The target is PRTRC system protein E from Burkholderiales, possibly just one domain of it: MSKITVPMVEVTVRRDANTITPVAVPPYELTMLRQMFGKENVNGDKVVGHIEVDPAGEHERLSAKYGAQKVVKVYGDDGGERLQEMVEKAAVKAKEPTKAEKAAAEKAAKEAEEAARKAAEAAAQ

Our starting binder is this nanobody: QVQLQESGGGLVQAGGSLRLSCAASGRIRRINSMGWYRQAPGKERELVATITDDGETDYADSVRGRFTIARDNAKNTVYLQMNSLNPEDTAVYYCNAIATLAGTSVYFLYWGQGTQVTVSS

Here is the predicted structure of the unmutated complex.
Amino acid sequence: MSKITVPMVEVTVRRDANTITPVAVPPYELTMLRQMFGKENVNGDKVVGHIEVDPAGEHERLSAKYGAQKVVKVYGDDGGERLQEMVEKAAVKAKEPTKAEKAAAEKAAKEAEEAARKAAEAAAQ
Amino acid sequence: QVQLQESGGGLVQAGGSLRLSCAASGRIRRINSMGWYRQAPGKERELVATITDDGETDYADSVRGRFTIARDNAKNTVYLQMNSLNPEDTAVYYCNAIATLAGTSVYFLYWGQGTQVTVSS
């Protein structure tokens, strides 16, 4: 199973004259939102996080979210091949951490684990 | 349905350190991403650091090497260790999470209430 990292983008969706809601989706899912609501009603591009996805699994996730008919209409009736390509193109290559950054992250993780252990121990007394 | 509780902010002298914590609670299938963002007065909120559920991290260039994000998946808690603080780090720091809730195929974005960090010279 090969997972990749993709950004999550926050956009606002104008659902009607009086309803504008924020949503966070991967970039390839914006295509669905624009089809459903119109391009002019889906605004924004602020990155609000990163997630790991299986590119082959996104067709199933979107089909469960939007229904298979809409996914086929938007992405094509090809068993998810085009969508998988879009997911792979959205991948973000992580910067390789320096040795100092790796050491700092390991130290911080150990300190956080130790602090959490001490906090739990103190709460138990 | 997911609540984020931040802690650890405060006043610190330049050159000092602080450690922020953020615990997520609620009915959660999976927390796919947690992160820290900050907003100084008159500025837009900016990304500080993010971490995925498999541990992939990303940092803003302005904090790289000084700040470290870490995550305790068993407790659904994220930490931000902030070292070598300077007055430009003064801001309200917000935790966020991107989660999948039980019974859905939808990602939900949650924000904490924010915690003030003030770095004096």

Every structure and outcome here is a computational prediction, untested at the bench. Numbering runs sequentially along each chain, not by an antibody scheme.

The nanobody lies along the target's strand from V48 to E52, hydrogen bonding to its backbone. CDR3 reaches across the target's M8 toward the helix bearing R61 and K65, while the framework meets another helix, rich in alanine.

Do S to R at position 33 and V to A at position 106 favour binding or disfavour it? The serine, in CDR1, hydrogen bonds to the target's H50 backbone, and the valine, in CDR3, rests against its K65. The prediction strongly disfavours the pair. No reliable pose emerges; arginine may be too bulky beside the strand, though either replacement could be responsible.

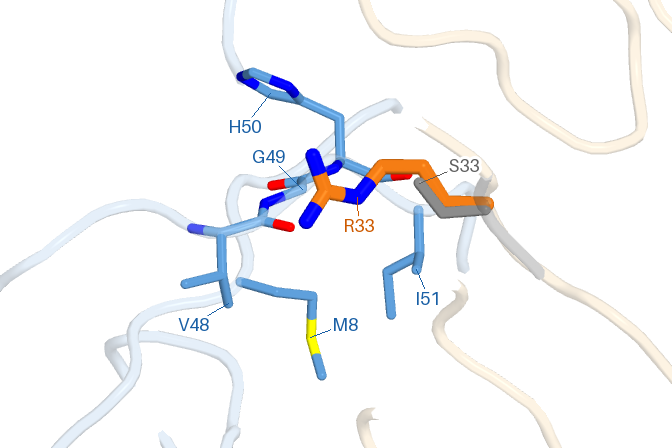
S to R at position 33, overlaid on the earlier pose near target H50, with the old side chain gray, the new one orange and target residues blue. Each close-up shows one of several predicted models, with close polar atoms joined by dashes; some don't hold up in repeat predictions, and the text doesn't count them.

Do Y to N at position 107 and L to D at position 109 do anything to binding? In CDR3, the tyrosine touches the target's M8, P26, I51 and R61, and the leucine its E10, A24 and V48. Yes, predicted binding weakens sharply, and no convincing complex forms. Both replacements put small polar groups on a largely greasy surface, which probably costs packing.

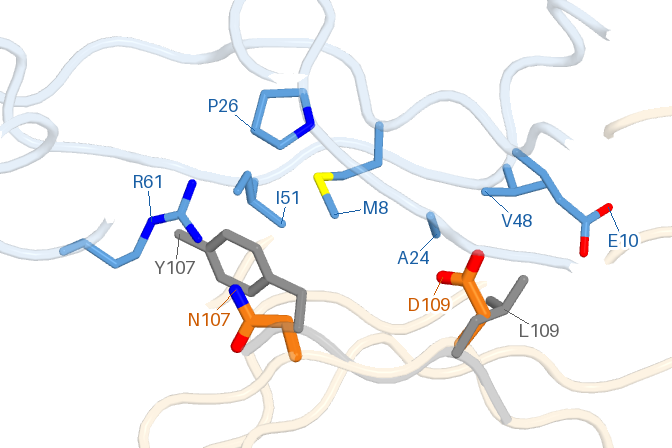
Y to N at position 107 and L to D at position 109, overlaid on the earlier pose near target M8, V48 and I51.

Do E to T at position 56 and V to E at position 106 leave affinity intact? CDR2's E56 sits near the target's like-charged E52, while V106 touches its K65. Predicted affinity actually increases, and both replacements are carried forward. T56 hydrogen bonds to E52, and E106 still leans on K65. Elsewhere, binder R19 gains a salt bridge to target E111, while binder S105 loses its contacts. Relieving repulsion plausibly helps, but the credit cannot be divided.

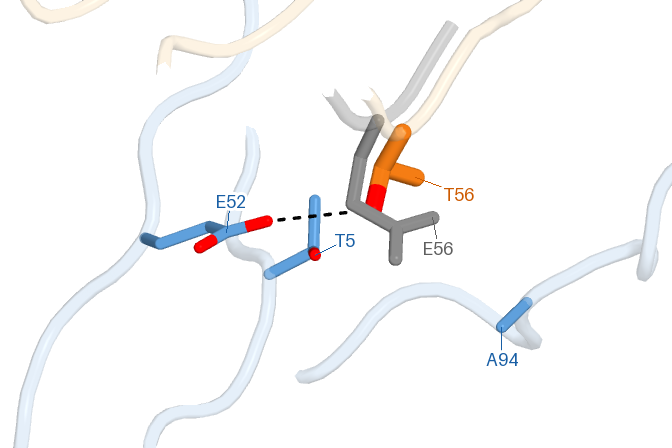
E to T at position 56, with target T5, E52 and A94.

How does T to P at position 50 compare with the best design so far? This CDR2 threonine hydrogen bonds to the target's H50. The variant is predicted to bind more tightly, so we keep it. Proline gives up that bond and nestles against target G49 and H50, suggesting that a snug fit is worth more here.

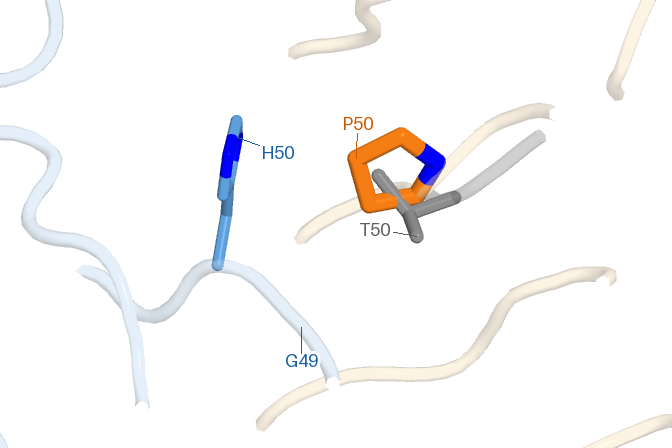
T to P at position 50, with target G49 and H50.

Is binding favoured by S to D at position 33, where serine bonds to the target's H50 backbone? It is heavily disfavoured in the prediction, with no dependable pose. Like arginine earlier, aspartate is larger and charged, and this spot probably needs something small and neutral.

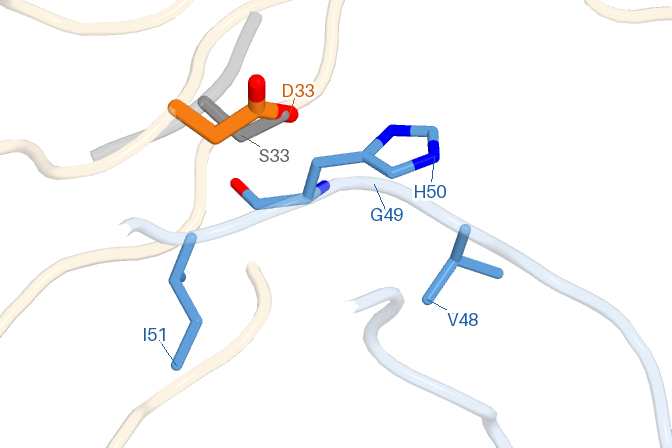
S to D at position 33, with the target strand from V48 to I51.

Does L to F at position 109 affect binding at all? The leucine lies against the target's E10, A24 and V48. Yes, computed binding is far weaker, and the binder finds no settled position. Phenylalanine is hydrophobic too, so the likely trouble is its size and shape.

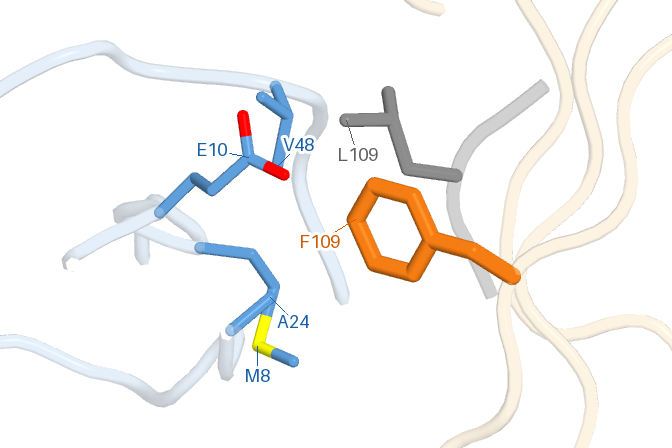
L to F at position 109, with target M8, E10, A24 and V48.

Does affinity survive T to L at position 57 together with Y to R at position 107? CDR2's T57 has no lasting target contact, while Y107 now touches the target's M8, I51 and R61. No, predicted affinity drops steeply. L57 reaches target H50 and A94. R107 forms a salt bridge with target E58, but loses M8 and brings its charge close to R61. Binder P50 and T52 also lose packing. The new contacts apparently cannot cover the losses, though neither replacement is tested alone.

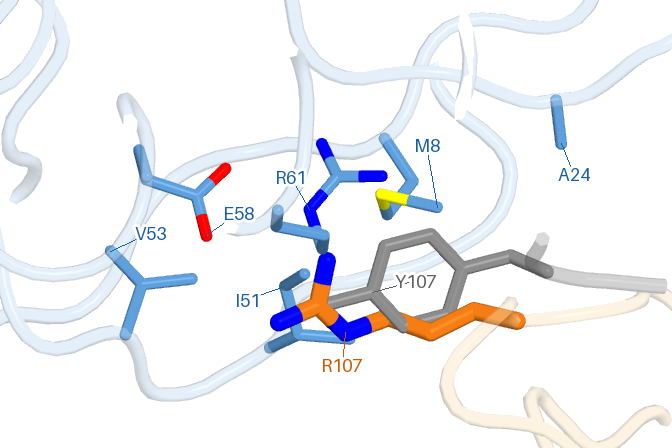
Y to R at position 107, with target M8, I51, E58 and R61.

How does the binder compare after P to T at position 50 and I to L at position 98? The proline touches the target's G49 and H50, and the CDR3 isoleucine its M8 and V48. It is modelled as binding more weakly than the best design so far. T50 regains its hydrogen bond, and L98 trades V48 for G49. Since proline alone helped earlier, its removal is the likelier cause.

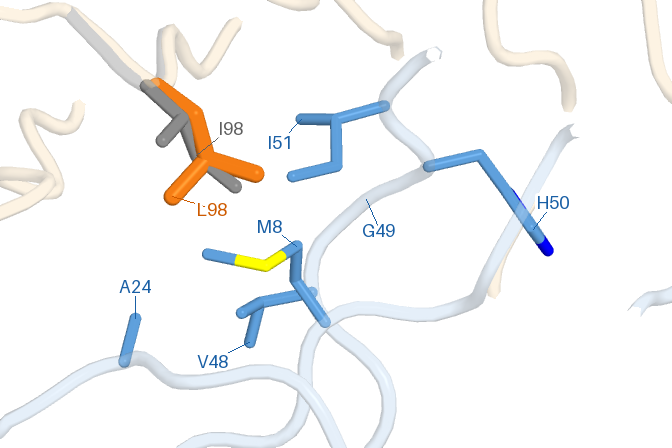
I to L at position 98, with target M8, V48 and G49.

Does Y to I at position 107 help or hinder, given the tyrosine's hold on target M8, I51 and R61? It hinders predicted binding greatly, leaving no credible pose. Isoleucine remains hydrophobic, but presumably cannot span what the flat ring does.

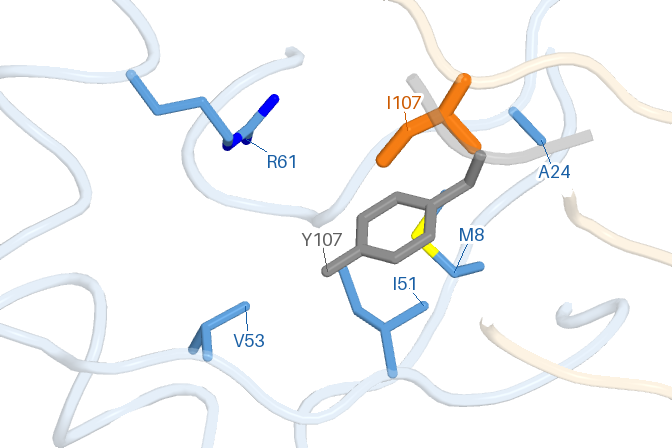
Y to I at position 107, with target M8, I51 and R61.

Does T to S at position 56, where threonine hydrogen bonds to target E52, make any difference? Not really: the prediction is about level, and threonine stays. Serine only grazes target T5 and E52. Perhaps avoiding a negative charge matters more here than making the bond.

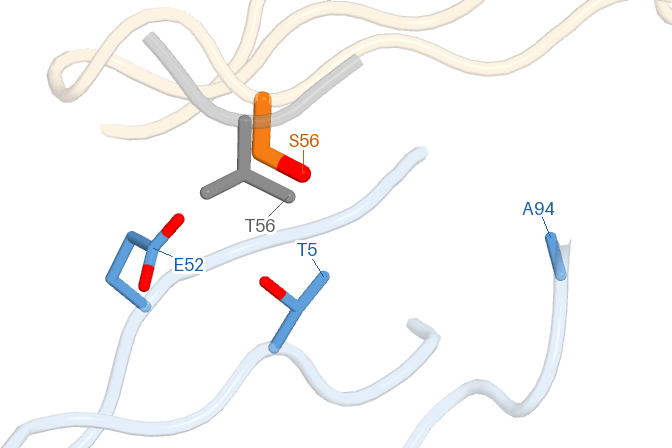
T to S at position 56, with target T5, E52 and A94.

Does affinity hold with Y to N at position 107 and L to F at position 109? The tyrosine covers target M8, I51 and R61, and the leucine E10, A24 and V48. No, computed affinity falls a long way, without a trustworthy pose. F109 was already damaging alone, so this round says little about asparagine itself.

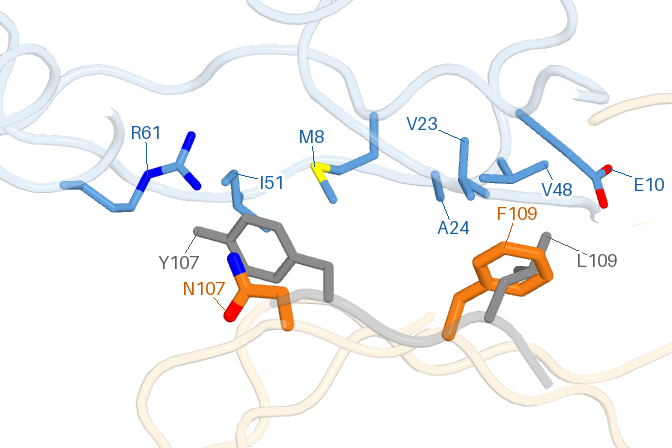
Y to N at position 107 and L to F at position 109, with target M8, E10, V48 and I51.

How do D to Y at position 53 and E to Q at position 106 compare with the best design so far? CDR2's D53 hardly meets the target's E52, while E106 rests on its K65. Predicted binding is much the same, and neither is kept. Y53 and Q106 merely brush those respective partners, and binder T56 loses its hydrogen bond. Both positions seem peripheral, unless their effects cancel.

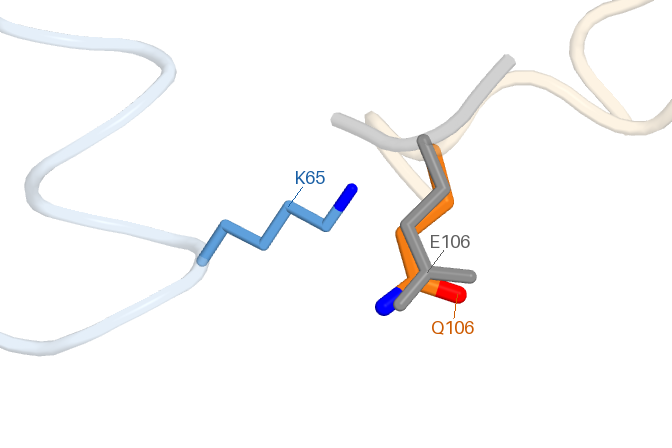
E to Q at position 106, with target K65.

Is Y to L at position 107 favourable or unfavourable? Again we start from a ring touching target M8, I51 and R61. It is predicted to be very unfavourable. Leucine retains only M8, and binder N32, P50 and D58 each lose a contact along the target strand. The ring may therefore steady the wider interface.

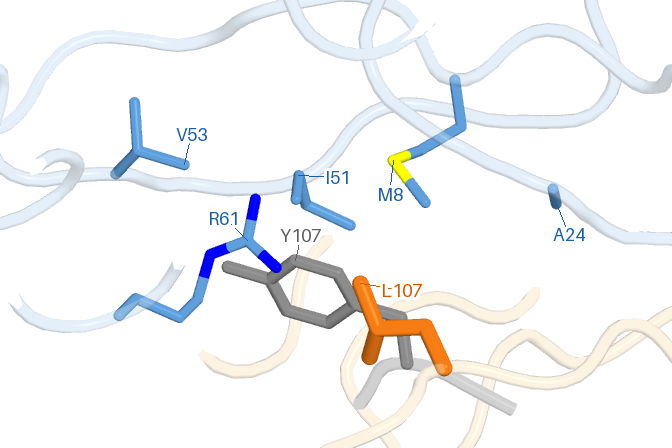
Y to L at position 107, with target M8, I51 and R61.

Does N to Y at position 96 change anything? This CDR3 asparagine hydrogen bonds to the target's V48 backbone. Yes, modelled binding weakens severely, and no clear docking remains. A bulky ring probably cannot fit where the compact amide meets the strand.

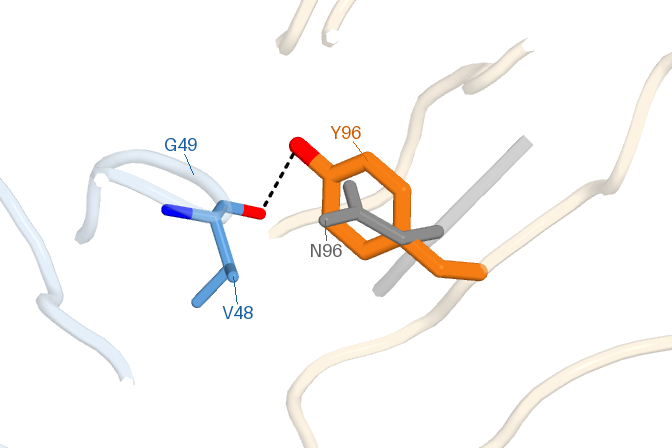
N to Y at position 96, with target V48 and G49.

Is affinity preserved by D to E at position 54 and I to L at position 98? The CDR2 aspartate lies against the target's like-charged E52, and the isoleucine against its M8 and V48. Predicted affinity in fact rises, and both are carried forward. E54, still beside E52, reaches a salt bridge with target K3, while L98 adds G49 to the isoleucine's contacts. Extra reach and fuller packing could each contribute.

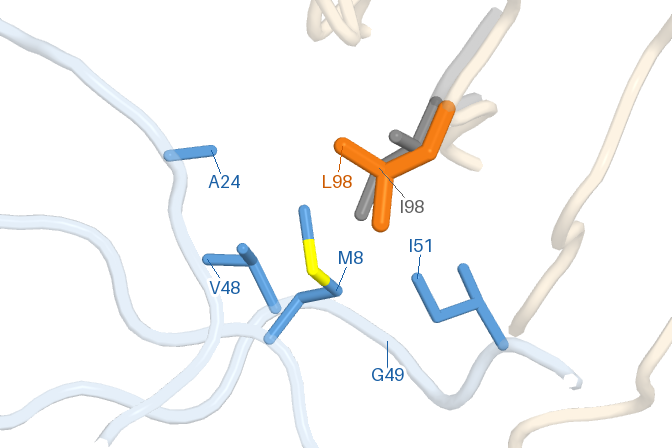
I to L at position 98, with target M8, V48 and G49.

How does L to V at position 98 compare, when leucine touches target M8, V48 and G49? It is expected to bind about as well as the best design so far, which keeps its leucine. Valine touches only M8, while binder R64 gains a salt bridge to target E101. The position seems tolerant of different branched hydrophobic side chains.

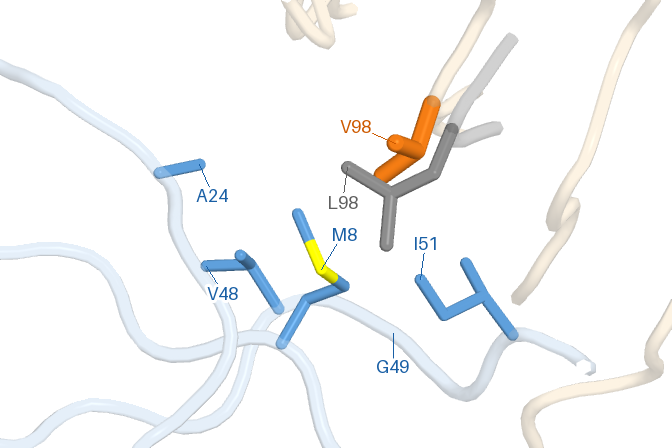
L to V at position 98, with target M8, V48 and G49.

The best design overall carries P50, E54, T56, L98 and E106, and is predicted to bind far better than the start, with a confidently modelled interface: QVQLQESGGGLVQAGGSLRLSCAASGRIRRINSMGWYRQAPGKERELVAPITDEGTTDYADSVRGRFTIARDNAKNTVYLQMNSLNPEDTAVYYCNALATLAGTSEYFLYWGQGTQVTVSS

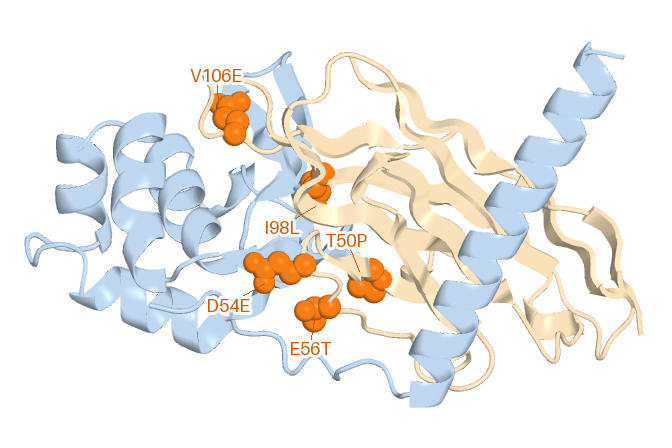
The final complex, with the target pale blue, the binder pale orange and side chains that differ from the start as orange spheres.

So what does this target want? The predictions favor compact polar side chains at binder positions 33 and 96, bonding to the target's strand backbone, and proline at 50 against its G49 and H50. They favor tyrosine at 107 across target M8, I51 and R61, leucine at 109 against its V48, and a branched hydrophobic residue at 98. With less certainty, they favor a small neutral residue at 56 beside target E52, and glutamate at 54 reaching its K3. Positions 53 and 106 appear more forgiving. The predictions advise against charge at 33, bulky rings at 96 or 109, and giving up the tyrosine at 107.